The target is YaaA, an S4 domain-containing protein from Tissierellia.

Target sequence: MEEIIIDTEFIKLDSLLKYAAVVQTGADAKFFISEGLVLVDGEVETRRGRKIYDGMTVKILADEEVNLIVKKR

Starting nanobody (VHH) sequence: QVQLVESGGGVVQPGRSLRLSCAASGFDFEYHPMGWYRQAPGKQRELVASIISYGRRTNYADSVKGRFTISRDNSKNTMYLQMNSLKPEDTAVYYCATALPEDGDADDYWGQGTQVTVSS

Predicted complex (target, then binder):
């Protein structure tokens, strides 16, 4: 589980994937999200603008599974 | 103000090495992922390597795997790219970059770039 630190109230899901270096572009983030390859707190999320707050978890079902937890500082 | 300043570029012969540095300021360097990108004339900018905040996860373009190594020194707010076995196709302007959370988005910040030329 990788901790991702933000200093804002939230980060949008597509921005989180880019910020955490899971994807390199917003287009790749949109693709993973729309294909149902991203889970927020254990449930598939297809909205790229989903707000991710302190304590929420995000799982990305890529070739190697990536598991994130967001922490607000 | 966020500032990223690349250094270490130059002209080298094929097979030689260079080490690029990226000095960062204006944000909490240790908590943010960093990356190296490059752009050759007439080509799109491409990712070369990326490194997460504490260096545990790195990514490399297939074209540089085994030759380039990304690293960071959080005590110096500096990211590095060790480039070994350089080839003419590595000729490009190299940029360091980061993304910072802002109003729910992740905004990109880029350095001015450093030229690397590998002469044939």
């Amino acid at each position: 589980m990788e901790e991702i630190i933000i200093d804002t109230e939230f980060i949008k899901l597509d921005s989180l994937l880019k910020y955490a270096a899971v994807v390199q572009t917003g287009a790749d983030a949109k693709f993973f999200i729309s294909e149902g390859l991203v889970l927020v707190d254990g449930e598939v999320e297809t909205r790229r603008g989903r707000k991710i707050y302190d304590g929420m978890t995000v799982k990305i079902l890529a070739d190697e599974e990536v598991n994130l937890i967001v922490k607000k500082r | 103000q966020v500032q990223l300043v690349e250094s270490g570029g130059g002209v080298v012969q094929p097979g030689r090495s260079l080490r690029l540095s990226c000095a960062a300021s204006g944000f909490d360097f240790e908590y943010h992922p960093m990356g190296w990108y490059r752009q050759a004339p007439g080509k799109q900018r491409e990712l070369v390597a990326s490194i997460i905040s504490y260096g545990r996860r790195t990514n490399y373009a297939d074209s540089v795997k085994g030759r380039f190594t990304i690293s960071r020194d959080n005590s110096k707010n500096t990211m590095y790219l060790q480039m070994n076995s350089l080839k003419p196709e590595d000729t490009a302007v190299y940029y360091c970059a980061t993304a910072l959370p802002e109003d729910g988005d992740a905004d990109d910040y880029w350095g001015q770039g450093t030229q690397v030329t590998v002469s044939s």

The site spans the target's helical residues Ser15, Lys18, Tyr19 and Ala20, a strand bearing Glu2, Ile5 and Ile6, and neighbouring loops. Numbering runs sequentially along each chain and follows no antibody scheme. All structures and binding outcomes here come from computation, not measurement.

## Trial 1: Positions 57 and 101

Arg57Phe + Pro101Asp alters two binder loops. In CDR2, Arg57 forms a salt bridge with target Glu2 and hydrogen bonds to the backbone of Ala20 and Ala21. In CDR3, Pro101 rests against target Ile6, Ile11 and Tyr19. With both mutations, the modelled complex seems more loosely bound. No reliable binding geometry emerges, and either change could be responsible.

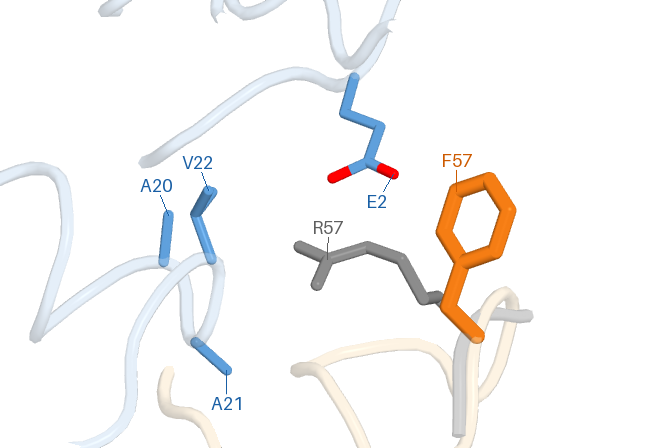
Arg57Phe, overlaid on the parent's pose near target Glu2, Ala20 and Ala21, with the old side chain gray, the new orange and the target blue. Only one of the repeated predictions is pictured each time, with dashes for its possible hydrogen bonds; a bond that most other predictions lack is treated as absent in the text.

## Trial 2: Position 99

Ala99Gly removes a CDR3 methyl group that grazes target Tyr19. The mutation lowers predicted affinity. The binder's placement becomes uncertain, perhaps because glycine makes the loop more flexible.

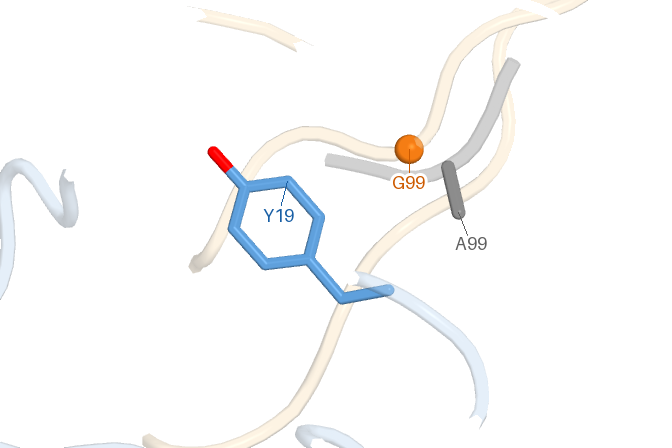
Ala99Gly beside target Tyr19.

## Trial 3: Positions 52 and 101

Ile52Asn + Pro101Met replaces a CDR2 isoleucine lying against target Glu2, along with the proline on the Ile6, Ile11 and Tyr19 patch. The variant likely ranks far above the parent sequence as a binder, and takes its place.

Asn52 hydrogen bonds to Glu2, while Met101 keeps the proline's contacts and adds target Thr8. Binder Tyr31, Ser50 and Tyr54 also gain contacts. An amide suits a carboxylate and methionine suits a nonpolar patch, so both mutations may contribute.

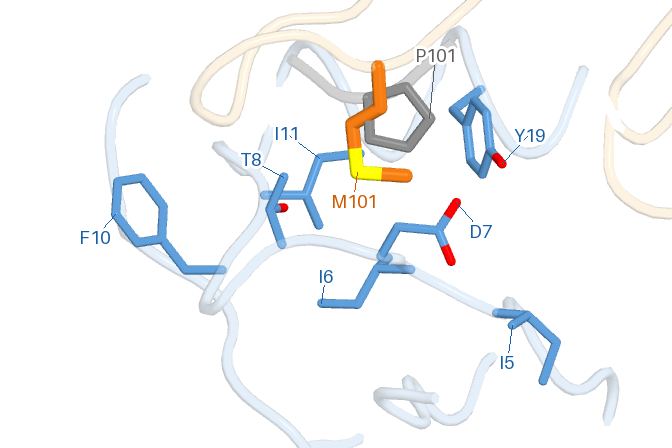
Pro101Met among target Ile6, Thr8, Ile11 and Tyr19.

## Trial 4: Position 51

Ile51Leu shifts the branch point of a CDR2 side chain that only brushes target Ala21. The predicted complex seems less tightly bound. Leu51 is equally marginal, but binder Tyr54 loses its hold on target Glu2 and Glu3, suggesting an indirect effect on loop shape.

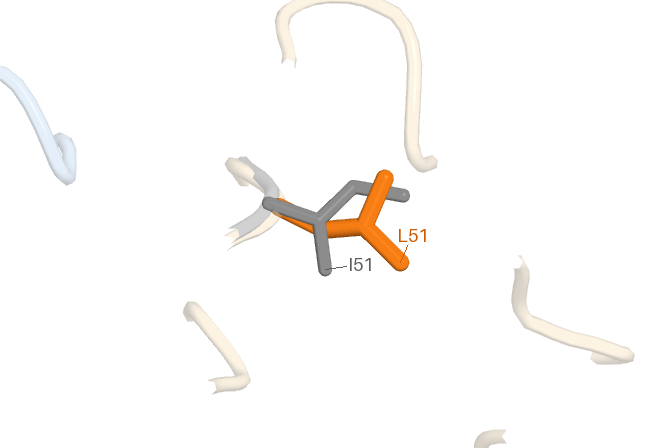
Ile51Leu, with no target residue near enough to draw.

## Trial 5: An aromatic at 51

Ile51Trp puts a large ring at the same position, on the fringe of target Ala21. Computed affinity falls sharply. Trp51 scarcely reaches the target, while contacts shift elsewhere and binder Ser50 loses its hydrogen bond to target Gln24. Isoleucine probably helps position its neighbours.

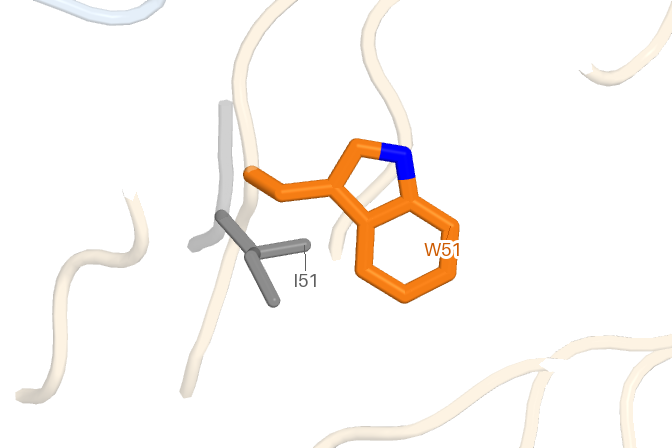
Ile51Trp, with no target residue within drawing range.

## Trial 6: Position 57

Arg57Tyr replaces the arginine that engages target Glu2, Val66 and the backbone of Ala20 and Ala21. The binder is expected to rank far below the parent sequence. No dependable pose is found, plausibly because a neutral phenol cannot supply arginine's charge or multiple hydrogen bond donors.

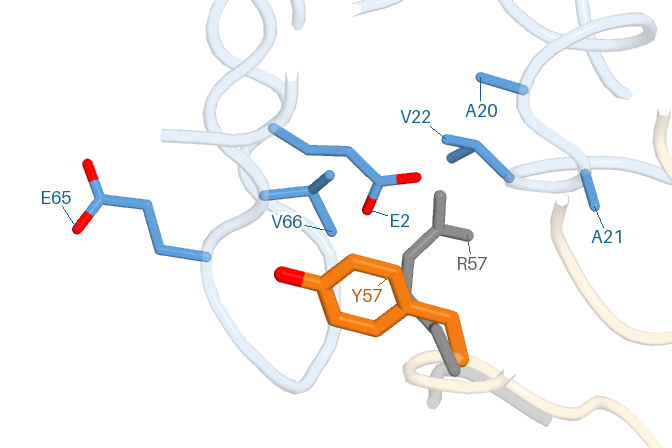
Arg57Tyr near target Glu2, Ala20, Ala21 and Val66.

## Trial 7: Leucine at 99

Ala99Leu enlarges the CDR3 residue that just reaches target Tyr19. The modelled complex seems much more tightly bound, and the mutation joins the parent sequence.

Leu99 lies against target Lys18 and Tyr19, whose aliphatic stem and aromatic ring offer nonpolar surface. This packing apparently outweighs the loss of binder Asp108's salt bridge to Lys18.

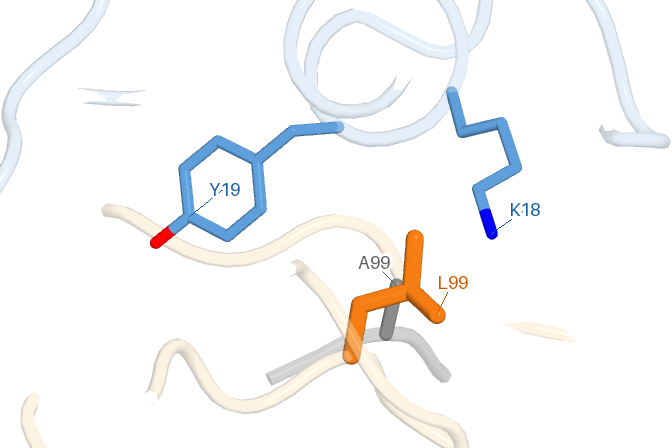
Ala99Leu beside target Lys18 and Tyr19.

## Trial 8: Positions 52 and 57

Asn52His + Arg57Ile replaces two polar partners of target Glu2, one hydrogen bonded and one salt bridged. Together they greatly lower predicted affinity. His52 meets target Ile4 and Ala20, and Ile57 touches Glu2 and Ala21. Neither bonds to the carboxylate, a likely cost that cannot be apportioned between them.

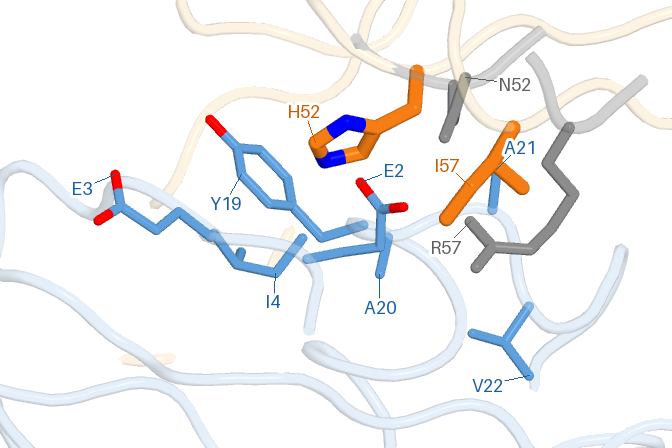
Asn52His + Arg57Ile near target Glu2, Ile4, Ala20 and Ala21.

## Trial 9: Positions 31 and 106

Tyr31Leu + Ala106Thr changes a CDR1 tyrosine resting on target Ile5 and a CDR3 alanine whose backbone hydrogen bonds to target Ser15 and Lys18. The variant is predicted to rank below the parent sequence.

Leu31 keeps the tyrosine's contacts, whereas Thr106 trades both hydrogen bonds for contact with target Tyr19. Binder Asp105 gains a bond to Ser15 but nears the like-charged target Asp14. A disturbed CDR3 is plausible, though neither mutation is tested alone.

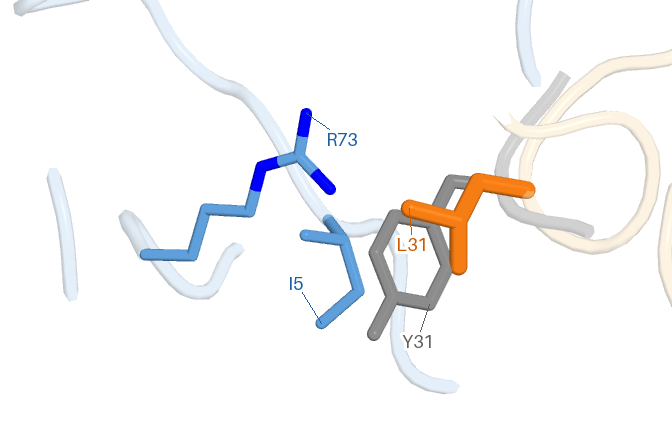
Tyr31Leu beside target Ile5 and Arg73.

## Trial 10: Histidine at 101

Met101His changes the residue covering target Ile6, Ile11 and Tyr19. The computed complex seems far more loosely bound. Its geometry is unresolved, but a rigid, polar ring probably matches this hydrophobic patch poorly.

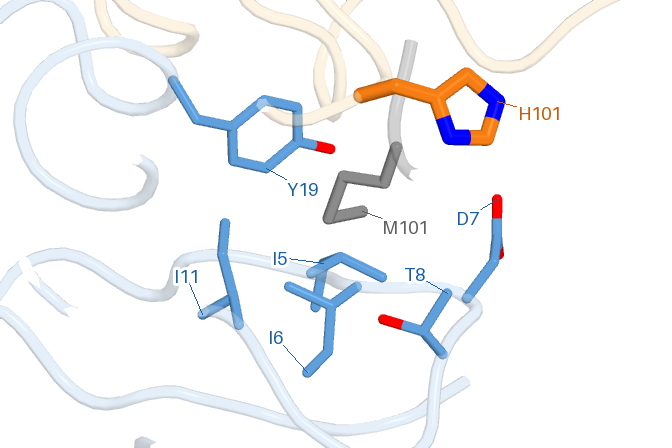
Met101His among target Ile6, Ile11 and Tyr19.

## Trial 11: Valine at 101

Met101Val offers the same three target residues a shorter, branched side chain. It raises predicted affinity and is carried forward. Val101 retains Ile11 and Tyr19 and exchanges Ile6 for Thr8, while binder Asp28 gains packing against target Arg73. Valine may cover the patch with less flexibility to surrender on binding.

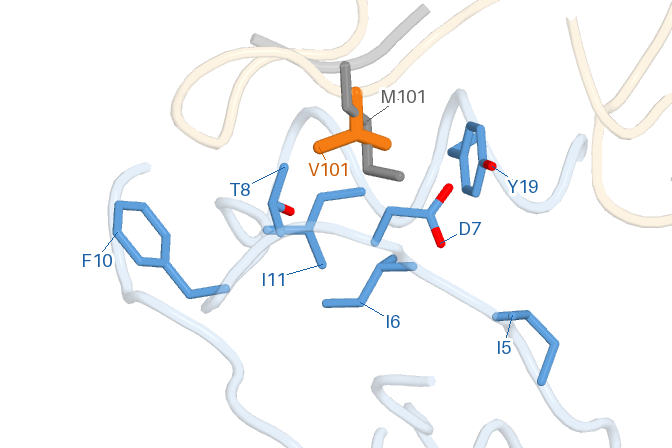
Met101Val among target Ile6, Thr8, Ile11 and Tyr19.

## Trial 12: Position 28

Asp28Glu lengthens a CDR1 acid that pairs with target Arg73 but sits near the like-charged Asp7. The binder likely ranks alongside the parent sequence, which stays unchanged. Glu28 keeps the salt bridge and avoids Asp7, suggesting that the repulsion costs little.

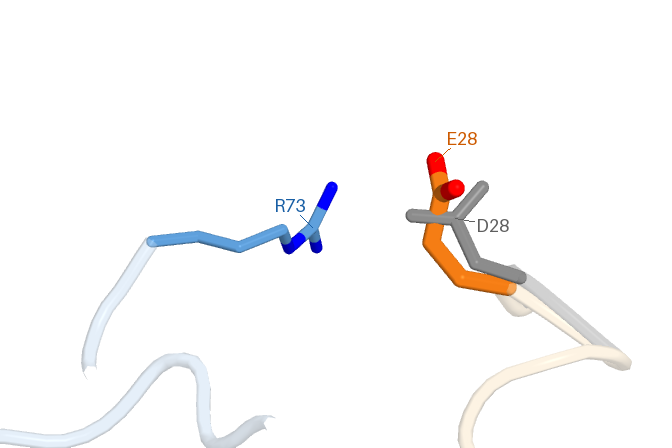
Asp28Glu beside target Arg73.

## Trial 13: Position 54

Tyr54Lys replaces a CDR2 tyrosine that lies on target Glu2 and Glu3 and hydrogen bonds to the latter's backbone. The modelled complex seems just as tightly bound, and Tyr54 stays. Lys54 makes no lasting contact, so the tyrosine's interactions appear dispensable.

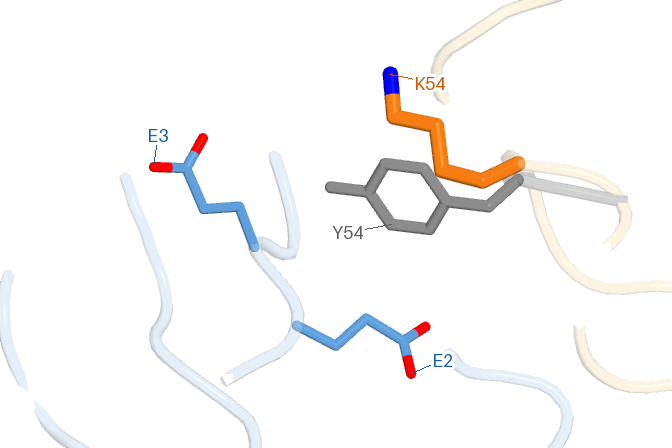
Tyr54Lys beside target Glu2 and Glu3.

## Trial 14: Position 52

Asn52Tyr exchanges the amide bonded to target Glu2 for a phenol. Predicted affinity drops steeply. Tyr52 reaches target Ile4, Tyr19, Ala20 and the Ile5 backbone, but its Glu2 bond disappears, as do those from binder His32 to Tyr19 and Ser50 to Gln24. The bulky ring seems to disrupt more than its added contacts repay.

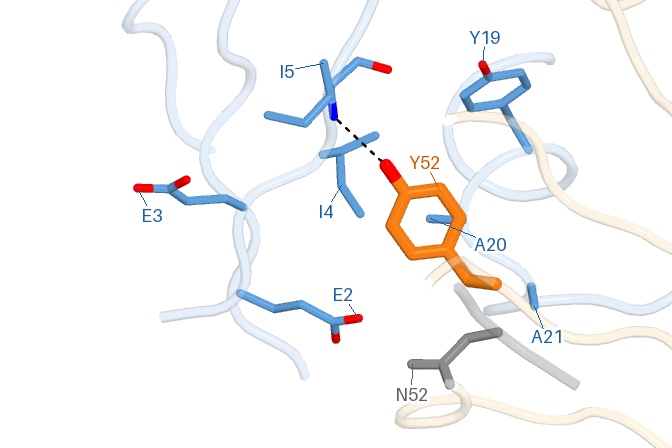
Asn52Tyr among target Glu2, Ile4, Ile5, Tyr19 and Ala20.

## Trial 15: Positions 54 and 57

Tyr54Phe + Arg57Leu removes the hydroxyl bonded to target Glu3 and the guanidinium bonded to Glu2, Ala20 and Ala21. The binder is expected to rank below the parent sequence. Phe54 and Leu57 merely touch target Glu3 and Val22, respectively. Binder Asn52 loses Glu2, while Arg56 forms a salt bridge to it, perhaps compensating in part.

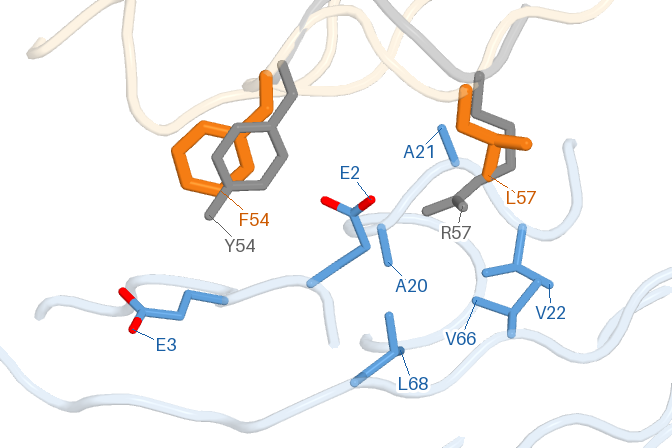
Tyr54Phe + Arg57Leu near target Glu2, Glu3 and Val22.

## Trial 16: Lysine at 57

Arg57Lys keeps a positive charge on the residue linking target Glu2 to the Ala20 and Ala21 backbone. The predicted complex seems much more loosely bound. Lys57 only skims Ala21, and binder Tyr54 and Asn59 lose contacts too. Charge alone appears insufficient: arginine's longer reach and planar array of donors can serve several acceptors at once.

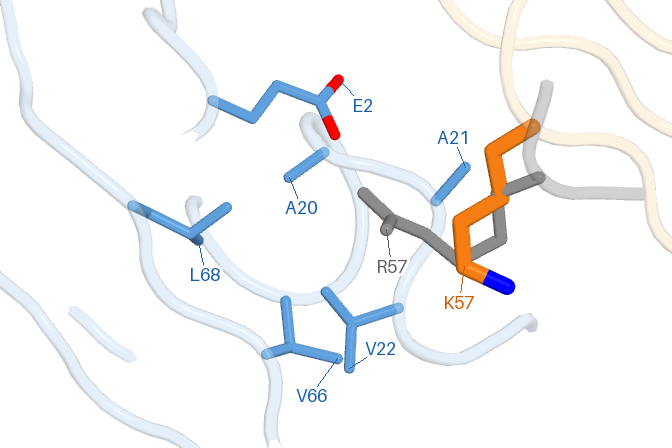
Arg57Lys near target Glu2, Ala20 and Ala21.

## Trial 17: Positions 28 and 54

Asp28Thr + Tyr54Ser replaces the partner of target Arg73 and the ring on target Glu2 and Glu3. Computed affinity is essentially unchanged, and neither mutation is kept. Neither new residue holds a steady contact, which suggests that both positions are peripheral.

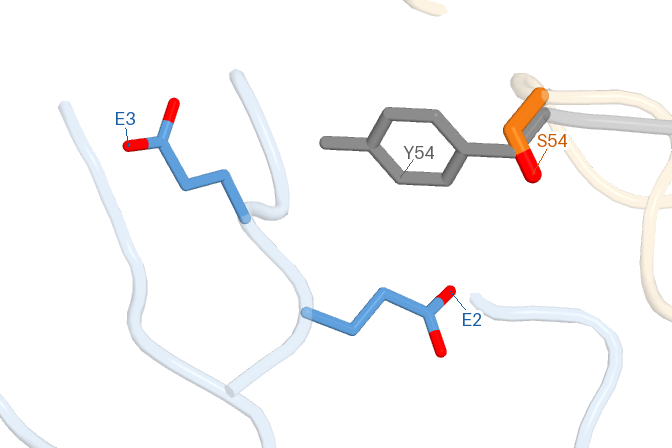
Tyr54Ser beside target Glu2 and Glu3.

## Trial 18: Positions 32 and 59

His32Val + Asn59Thr changes a CDR1 histidine that touches and hydrogen bonds to target Tyr19, and a CDR2 asparagine against target Gln24. The variant likely ranks level with the parent sequence, which is retained. Val32 keeps only the packing, while Thr59 adds a hydrogen bond to Gln24. The effects may cancel, or both may be small.

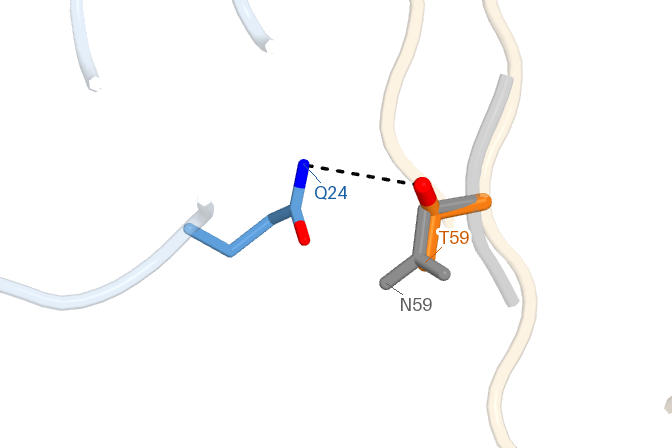
Asn59Thr beside target Gln24.

## Trial 19: Aspartate at 101

Val101Asp places a charge where valine meets target Thr8, Ile11 and Tyr19. The modelled complex seems far less tightly bound. No trustworthy pose results, probably because a carboxylate must shed water to occupy this largely nonpolar surface.

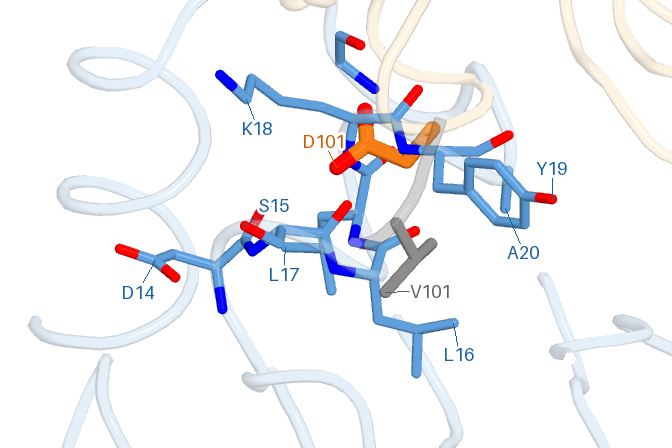
Val101Asp, overlaid on the parent's pose, with target residues including Ser15, Lys18 and Tyr19.

## The resulting design

The best design in the series is that of trial 11, carrying Ile52Asn + Ala99Leu + Pro101Val. It is predicted to bind far better than the start, with a confidently modelled interface.

Final sequence: QVQLVESGGGVVQPGRSLRLSCAASGFDFEYHPMGWYRQAPGKQRELVASINSYGRRTNYADSVKGRFTISRDNSKNTMYLQMNSLKPEDTAVYYCATLLVEDGDADDYWGQGTQVTVSS

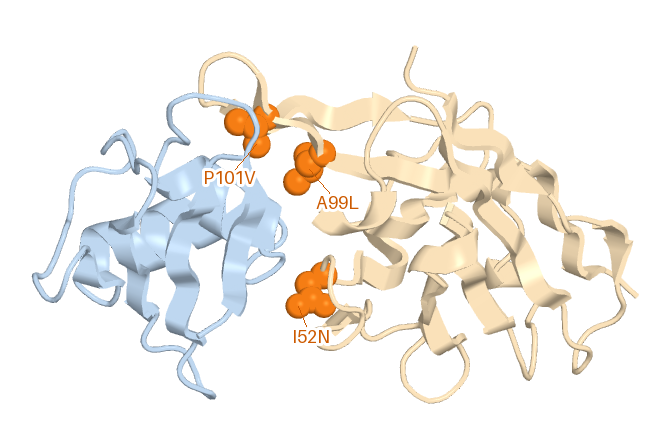
The final complex, with the target pale blue, the binder pale orange and side chains that differ from the start as orange spheres.

## What YaaA wants from a binder

The predictions favor aliphatic CDR3 side chains around target Tyr19: leucine at binder position 99, reaching Lys18, and valine at 101, reaching Thr8 and Ile11. Nearby, binder Gly104, Asp105 and Ala106 make polar contacts with target Lys12 and Ser15, although their individual worth is untested. In CDR2, the predictions favor arginine at 57, joining target Glu2 to the Ala20 and Ala21 backbone, a compact asparagine at 52, and a supporting isoleucine at 51.

Binder positions 28 and 54 appear tolerant, as do 32 and 59 when changed together. The predictions disfavor glycine at 99, histidine or aspartate at 101, a bulky ring at 52, leucine or tryptophan at 51, and every replacement tried for Arg57, even lysine.